# Nanobody mutants against a Pseudoalteromonas TIGR02444 family protein

The target, a TIGR02444 family protein from Pseudoalteromonas: MTSPNKTKTVDISAEGFWHFSCEEYAQNKYYSKGKQSFNLLELQNKFGKNVNICLLMLYLDKFQIKSNQEVLLKLIQTITHFDTTYLLPLRMLRKKLKSQYDDIELYKSIRSKLLDAELLMEKHQQSQLIVTLKNYSLTHNDLVDNLSFYLNFNEKLI

The starting nanobody, numbered sequentially along the chain like the target: QVQLQESGGGLVQPGGSLRLSCAASGSIDNVFVQGWYRQTPGNQRELVATIIGNVPIPYADSLKGRFTISRENAENTVYLQMNSLKPEDTAIYYCKYIDLGEDDTLEDYWGQGTQVTVSS

Predicted structure:
């Protein structure tokens, strides 16, 4: 028996989103894009998708909440400054460090601390996304695939 | 080549405790995720607990308060402390590491598994 509308409010929180995201990372799943499949970091590195938006789309799919273009554009807008100003430069620095150090153990220690900082910044970005999402009334839908919607979204429309 | 070795499994009575450990040998660039899974015959592996970065995350509500994941600093050894064991906890327990390579690739490494049997 299907119910198109539920009377209960779905509780979307930053804490629940982070916990869900950590589960997805731990499983290292692959997701379809076109005829191939990619993990979350490949979606970011090969196609410029934001991993936290990918994870949020999966989180919404879990609750059968349908996103739309207006919400997605605002989510992308929310993270763009933080990504370009802080996260992307930090990732580039981390990737370049090896060539600057002869001591492999010192390099590994520094890289590890940078990854820890990156994870904290990504957790903060998730909080920003949840705040943005809560400004919208979203529709329950029994059949959702928000991740595919995002992965096929043409971001030059922004 | 990275190899993972679990230890600490065995036979224990209901209500007892075990501490599993998992140590990595070989070259790991940066451990991104460490975790414990368990598997009973005919079922898929079930995530029991994980650490991402320096944050331990328990995943099953029925395991909350009974199983604790922890990590030894700088040695890439992960532990699963299992208390108040029940017959339902009988399974093969696997550790998993995910390495974040210098090219931002994620590589999964699984241990061979260690048997935990809870019975009187």
């Amino acid at each position: 028996m299907t119910s198109p509308n539920k009377t209960k409010t779905v509780d979307i929180s930053a804490e629940g989103f982070w916990h869900f995201s950590c589960e997805e990372y731990a499983q290292n799943k692959y997701y379809s894009k076109g005829k191939q499949s990619f993990n979350l970091l490949e979606l970011q590195n090969k196609f410029g998708k934001n991993v936290n938006i990918c994870l949020l789309m999966l989180y919404l799919d879990k609750f059968q909440i349908k996103s739309n273009q207006e919400v997605l554009l605002k989510l992308i807008q929310t993270i763009t400054h933080f990504d370009t100003t802080y996260l992307l430069p930090l990732r580039m620095l981390r990737k370049k460090l090896k060539s600057q150090y002869d001591d492999i153990e010192l390099y590994k220690s520094i890289r590890s601390k940078l990854l820890d900082a990156e994870l904290l910044m990504e957790k903060h970005q998730q909080s920003q996304l949840i705040v943005t999402l809560k400004n919208y009334s979203l529709t329950h839908n029994d059949l959702v695939d928000n991740l595919s919607f995002y992965l096929n979204f043409n971001e030059k429309l922004i | 080549q990275v190899q993972l070795q679990e230890s600490g499994g065995g036979l224990v009575q209901p209500g007892g405790s075990l501490r599993l450990s998992c140590a990595a040998s070989g070259s790991i660039d940066n451990v991104f995720v460490q975790g414990w899974y368990r598997q009973t015959p005919g079922n898929q592996r079930e995530l029991v607990a994980t650490i991402i970065g320096n944050v331990p995350i328990p995943y099953a509500d029925s395991l909350k308060g009974r199983f604790t994941i922890s990590r030894e600093n700088a040695e890439n050894t992960v532990y699963l402390q299992m208390n108040s064991l029940k017959p339902e906890d009988t399974a093969i327990y696997y550790c998993k590491y995910i390495d974040l390579g210098e090219d931002d690739t994620l590589e999964d490494y699984w241990g061979q598994g260690t048997q935990v049997t809870v019975s009187s």

All structures and binding effects here are a model's predictions, not measurements.

## Ser27Arg + Ile52Arg

What do Ser27Arg in CDR1 and Ile52Arg in CDR2 do to the starting nanobody, the first working design?

Prediction: Computed binding is essentially unchanged, so neither is kept. Arg52 retains isoleucine's packing against target Cys22 and Leu119, adding Tyr25 and a salt bridge to Glu122. Arg27, however, puts a positive charge beside target Lys108, which serine only grazed. Gains and costs may cancel.

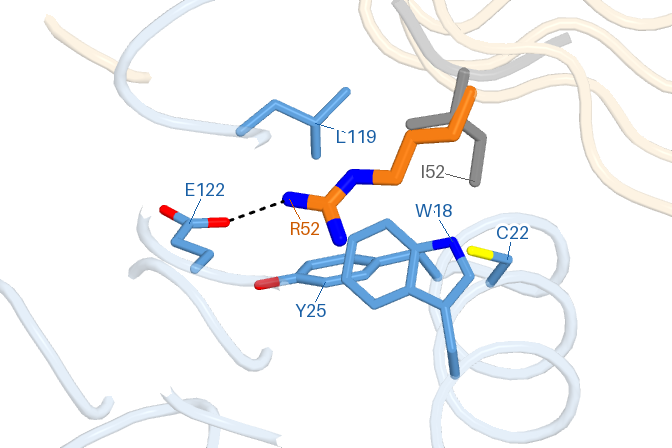
Ile52Arg near target Cys22, Tyr25, Leu119 and Glu122, with the old side chain gray, the new one orange and target residues blue. Dashes in these pictures mark polar contacts in a single prediction; some don't hold up in repeat predictions, and the text doesn't count them.

## Gly53Trp

How does the working design respond to Gly53Trp in CDR2?

Prediction: Computed binding goes down sharply, and the mutant is dropped. Gly53 lies just within reach of target Asp116 and Leu119. With tryptophan, the model cannot place the nanobody reliably, perhaps because the large ring lacks room against this helix.

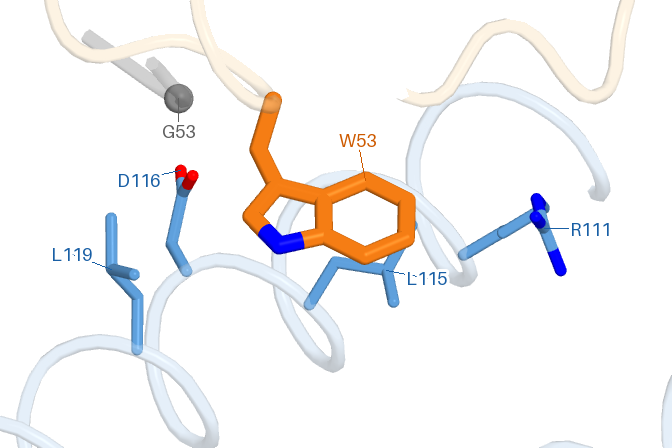
Gly53Trp with target Arg111, Leu115, Asp116 and Leu119.

## Gly53Glu + Ile57Lys

What happens with Gly53Glu + Ile57Lys, both in CDR2?

Prediction: The pair is predicted to weaken binding and is set aside. Glu53 gains a salt bridge to target Arg111 and rests against Leu115, while Lys57 keeps target Cys22 but trades His19 for Trp18. Partly burying charged groups may cost more than the bridge repays, though neither mutation is isolated.

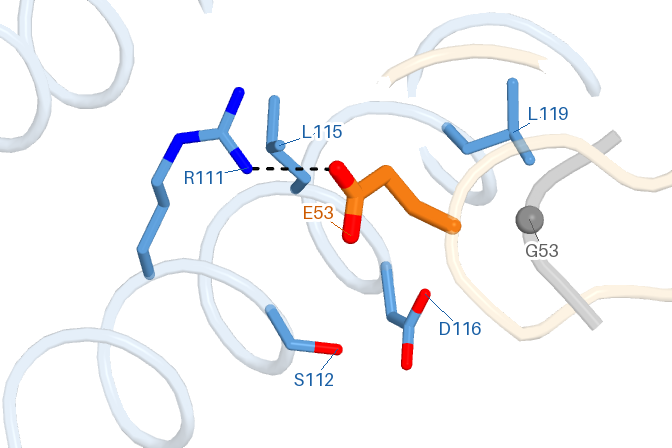
Gly53Glu with target Arg111, Leu115, Asp116 and Leu119.

## Gly53Ile + Glu102Tyr

What comes of pairing Gly53Ile in CDR2 with Glu102Tyr in CDR3?

Prediction: Computed binding holds steady, and the working design stays. Ile53 makes hydrophobic contact with target Leu115 and Leu119, so this position can hold a medium-sized side chain. Tyr102 leans on target Lys98 but forfeits glutamate's salt bridge to it, possibly offsetting the added packing.

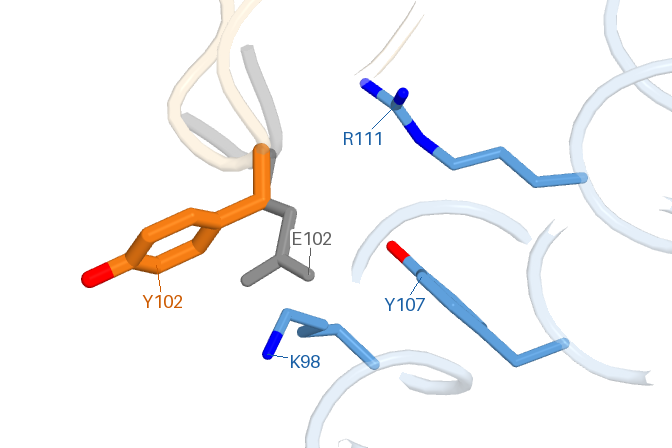
Glu102Tyr with target Lys98, Tyr107 and Arg111.

## Glu102Leu + Asp104Tyr

How does CDR3 fare with Glu102Leu + Asp104Tyr?

Prediction: This mutant is predicted to weaken binding greatly and is discarded. Glu102 pairs with target Lys98, and Asp104 with target Arg94 and Lys95. Neutral replacements cannot form those salt bridges, which may be why no dependable complex emerges.

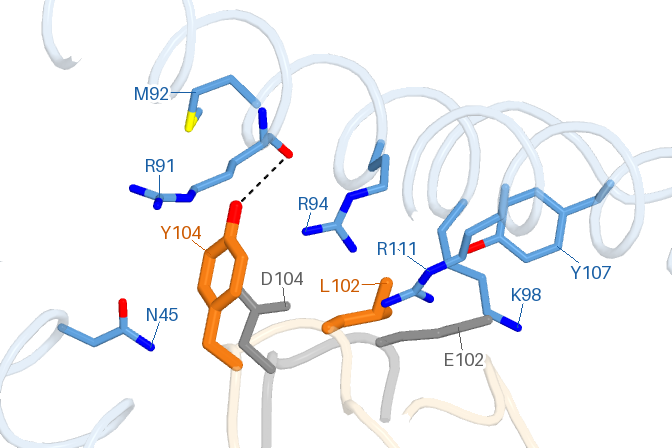
Glu102Leu + Asp104Tyr with target Asn45, Arg94, Lys98 and Arg111.

## Phe32Tyr

What is the effect of Phe32Tyr, which adds a hydroxyl in CDR1?

Prediction: Computed binding goes down steeply, so phenylalanine stays. Phe32 sits against target Tyr25. Tyrosine keeps that contact, adds a hydrogen bond to the same residue and reaches target Leu115. These contacts do not explain the loss, although burying a hydroxyl can be costly.

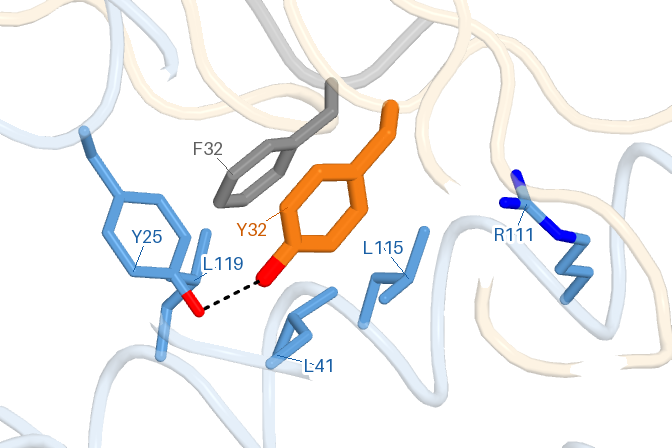
Phe32Tyr with target Tyr25, Leu41, Leu115 and Leu119.

## Lys96Gly + Asp104Ser

What follows from shortening two CDR3 side chains with Lys96Gly + Asp104Ser?

Prediction: A large weakening of binding is predicted, and neither is kept. Lys96 hydrogen-bonds to the backbone of target Ala26, while Asp104 bridges to target Arg94 and Lys95. The mutant's placement is uncertain, and either lost attachment could be responsible.

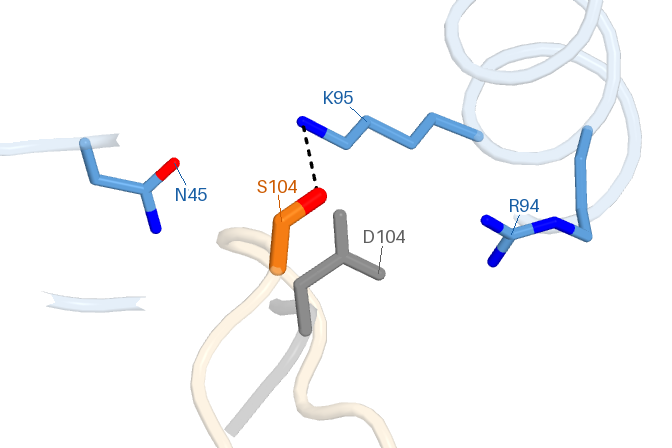
Asp104Ser with target Asn45, Arg94 and Lys95.

## Asp104Trp

What does Asp104Trp do on its own?

Prediction: Computed binding goes down a long way, and aspartate remains. The model settles on no trustworthy arrangement. Tryptophan cannot match the charges of target Arg94 and Lys95, but its bulk could also be at fault.

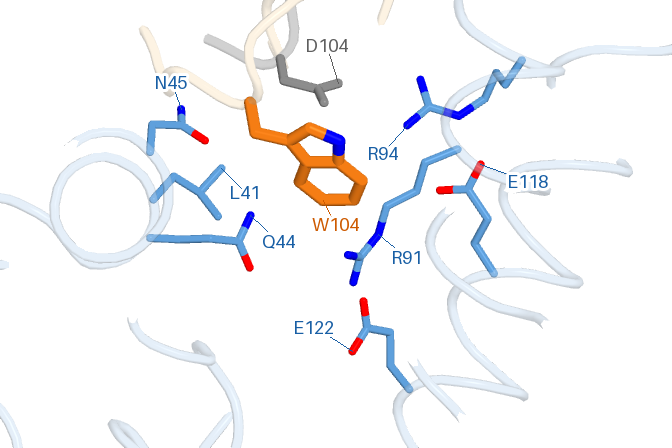
Asp104Trp with target Leu41, Asn45, Arg91 and Arg94.

## Asp104Gly

And Asp104Gly, which removes that side chain?

Prediction: It too is predicted to weaken binding severely and is left behind. Again the complex is poorly defined. Glycine cannot crowd the target, so the failures at this position more likely share the loss of aspartate's salt bridges to target Arg94 and Lys95.

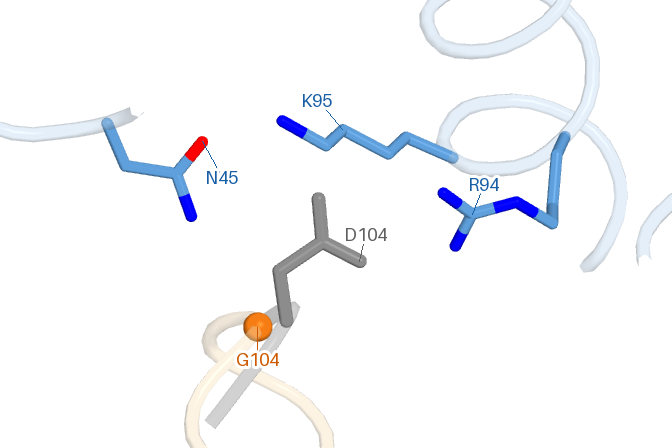
Asp104Gly laid onto the working design's pose, with target Asn45, Arg94 and Lys95.

## Leu100Val

How does Leu100Val in CDR3 affect binding?

Prediction: Computed binding goes down heavily, so the mutation is not adopted. Leu100 nestles against target Leu115 while its backbone hydrogen-bonds to target Arg111. Valine yields no reliable binding geometry. Being shorter and branched next to the backbone, it may miss Leu115 or distort the loop.

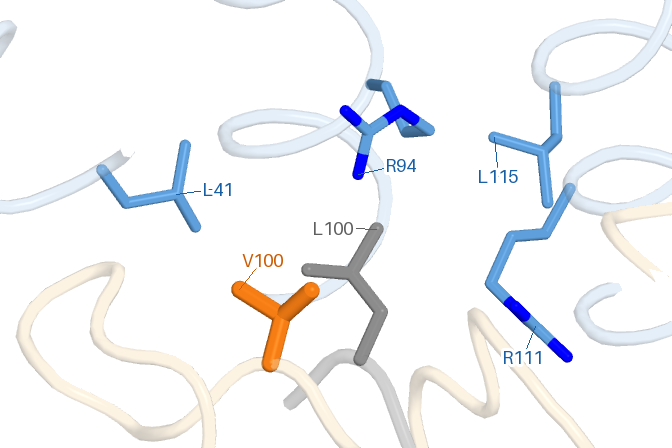
Leu100Val with target Leu41, Arg94, Arg111 and Leu115.

## Lys96Asp

What does reversing a CDR3 charge with Lys96Asp do?

Prediction: The mutation is predicted to weaken binding, and lysine stays. Aspartate cannot donate lysine's hydrogen bond to the backbone of target Ala26 and hardly reaches that residue. Nanobody Asp108 also loses its hold on target Asn28, suggesting that the disturbance spreads along the loop.

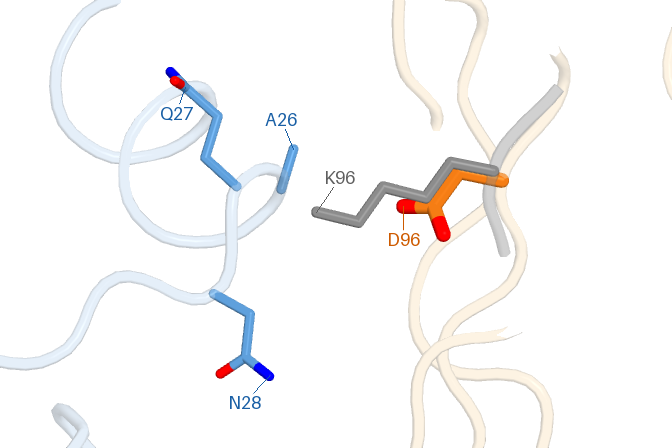
Lys96Asp with target Ala26, Gln27 and Asn28.

## Pro56Ala

What is the result of Pro56Ala in CDR2?

Prediction: Computed binding goes up, and this mutant becomes the working design. Proline makes no consistent target contact, and alanine only brushes target Trp18 and Cys22. Elsewhere, nanobody Val55 meets target Leu119, Pro58 meets target Cys22, and Lys96 bonds to the backbone of target Gln27. Removing proline's rigid ring may let the loop settle more closely.

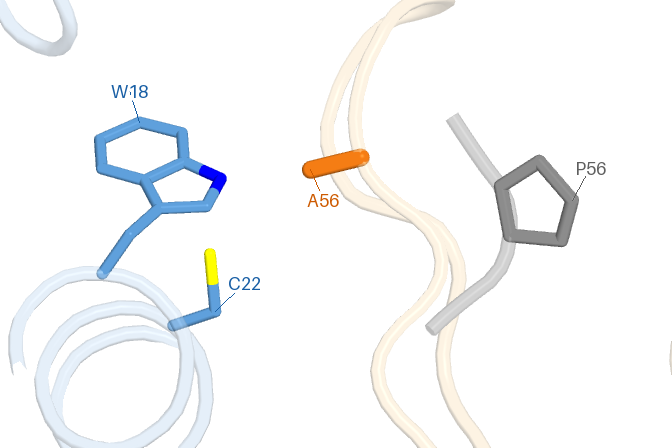
Pro56Ala with target Trp18 and Cys22, the old nanobody laid onto the new pose.

## Phe32Leu + Asp104Gly

How does this working design take Phe32Leu + Asp104Gly?

Prediction: The combination is predicted to weaken binding drastically and is dropped. It removes the aromatic ring against target Tyr25 and the charge facing target Arg94 and Lys95, leaving the docking uncertain. Asp104Gly alone already gave a large loss, so little can be concluded about Leu32.

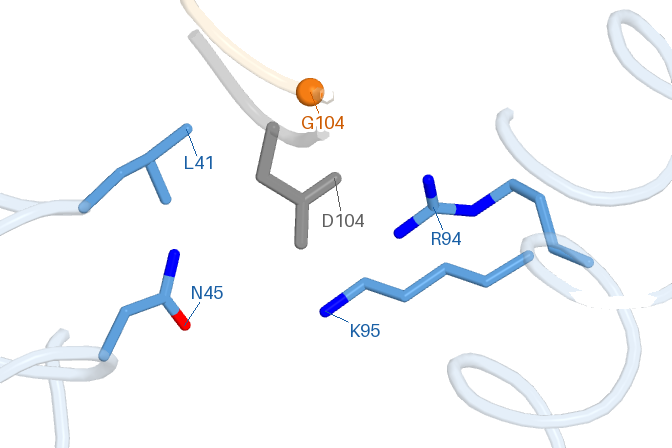
Asp104Gly laid onto the working design's pose, with target Leu41, Asn45, Arg94 and Lys95.

## Gly101Val

What happens when Gly101Val adds a side chain in CDR3?

Prediction: Computed binding goes down, and glycine is retained. Gly101 lightly touches target Arg111, whereas valine finds no lasting partner. Nanobody Asp29 gains a salt bridge to Arg111, but Asn30 loses its hydrogen bond there, and Val55 leaves target Asp116 and Leu119. The loop may need glycine's backbone freedom.

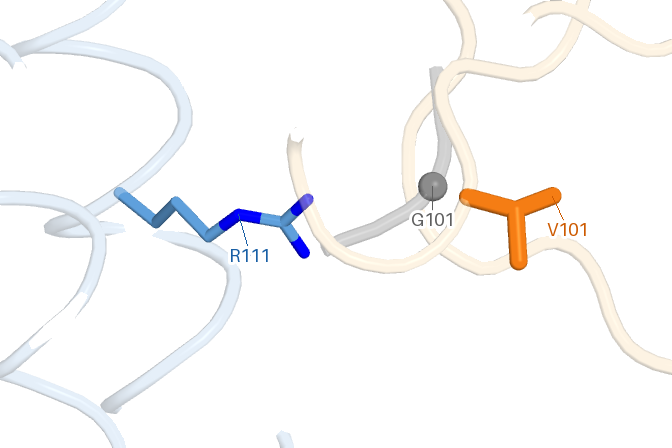
Gly101Val with target Arg111.

## Asn30Leu + Leu100Arg

What do Asn30Leu in CDR1 and Leu100Arg in CDR3 do together?

Prediction: They are predicted to strengthen binding, and both join the working design. Leu30 gives up asparagine's hydrogen bond to target Arg111 but packs against Arg111 and Ser112, while neighboring nanobody Asp29 gains a salt bridge to Arg111. Arg100 preserves leucine's contact with target Leu115 and backbone bond to Arg111, despite bringing a like charge near target Arg94. Its long stem plausibly stands in for leucine, but the credit cannot be divided.

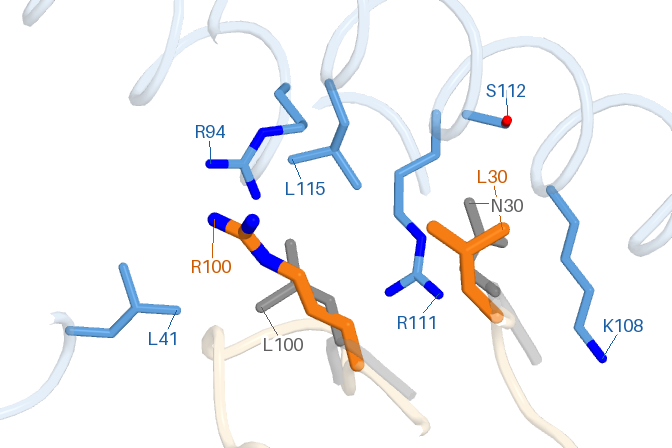
Asn30Leu + Leu100Arg with target Arg94, Arg111, Ser112 and Leu115.

## Val31Ile + Pro58Tyr

What about Val31Ile in CDR1 with Pro58Tyr in CDR2?

Prediction: Computed binding goes up, and both are carried forward. Position 31 has no regular target contact before or after. Pro58 touches target Cys22, while the broader tyrosine ring covers His19, Cys22 and Glu23. Nanobody Leu47 also reaches target Ala26, and Asn54 bonds to target Ser112. The wider coverage is a plausible cause, though Tyr58 is not tested alone.

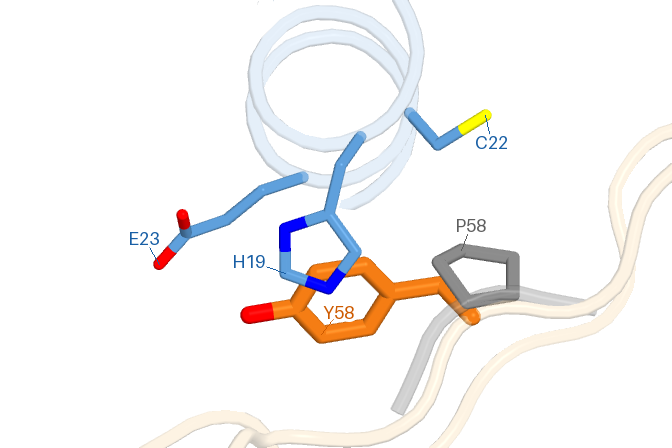
Pro58Tyr with target His19, Cys22 and Glu23.

## Asn54Gly + Arg100Leu

What is the effect of Asn54Gly in CDR2 with Arg100Leu, a reversion in CDR3?

Prediction: Computed binding hardly moves, and the working design stands. Gly54 keeps a backbone bond to target Asp116 but loses asparagine's side-chain bonds to Ser112 and Asp116. Leu100 still touches target Leu115 and removes the like charge near Arg94, but lacks arginine's contact with Leu41 and the backbone bond to Arg111. These changes may balance, or each may matter little.

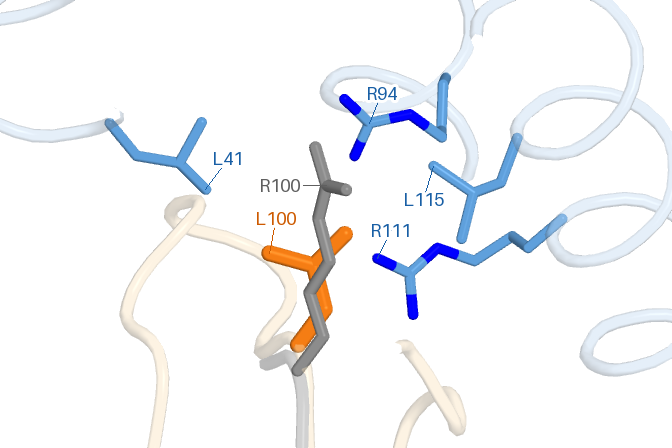
Arg100Leu with target Leu41, Arg94, Arg111 and Leu115.

## Asp104Lys

How does the working design respond to the charge reversal Asp104Lys?

Prediction: Lysine is predicted to weaken binding and is not kept. Here Asp104 touches target Leu41, hydrogen-bonds to Asn45 and bridges to Arg94 and Lys95. Lysine only skims Leu41 and Asn45. The loss is milder than with earlier replacements, perhaps because the mutations accumulated elsewhere help hold the complex together.

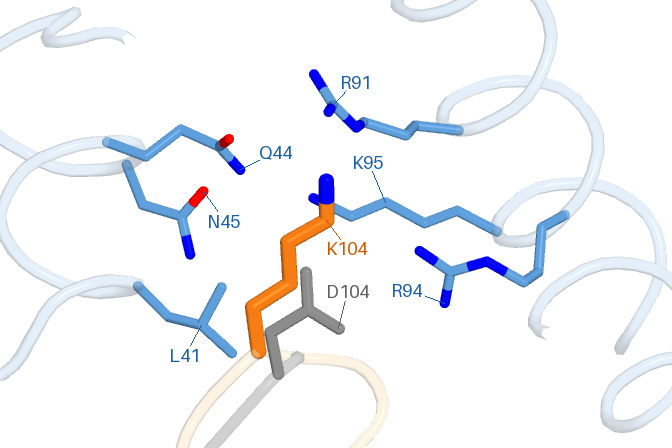
Asp104Lys with target Leu41, Asn45, Arg94 and Lys95.

## The resulting design

The best design overall carries Asn30Leu + Val31Ile + Pro56Ala + Pro58Tyr + Leu100Arg. It is predicted to bind much more strongly than the starting nanobody, with a confidently modelled interface.

Its sequence: QVQLQESGGGLVQPGGSLRLSCAASGSIDLIFVQGWYRQTPGNQRELVATIIGNVAIYYADSLKGRFTISRENAENTVYLQMNSLKPEDTAIYYCKYIDRGEDDTLEDYWGQGTQVTVSS

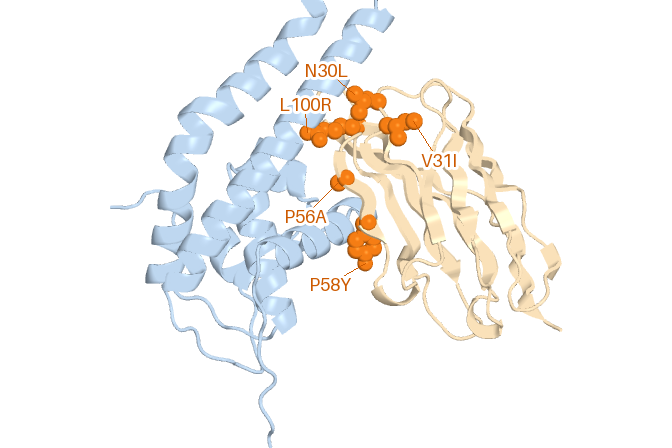
The whole final complex, with the target pale blue, the nanobody pale orange and side chains that differ from the start as orange spheres.

## What does this target want from a binder?

The predictions most consistently favor aspartate at nanobody position 104, facing target Arg94 and Lys95. They also favor Lys96 as a donor to the target backbone at Ala26 and Gln27, Phe32 against target Tyr25, and glycine at 101. Position 100 appears to need a side chain long enough to reach target Leu115, either leucine or arginine.

Around this core, the predictions favor alanine over proline at 56. Leu30 against target Arg111 and Ser112, and Tyr58 across target His19, Cys22 and Glu23, belong to improved mutants, though each arrives with a second mutation.

They disfavor tryptophan at 53, tyrosine at 32, valine at 100 or 101, aspartate at 96 and every replacement tried for Asp104. An extra hydrogen bond or salt bridge does not by itself ensure stronger computed binding.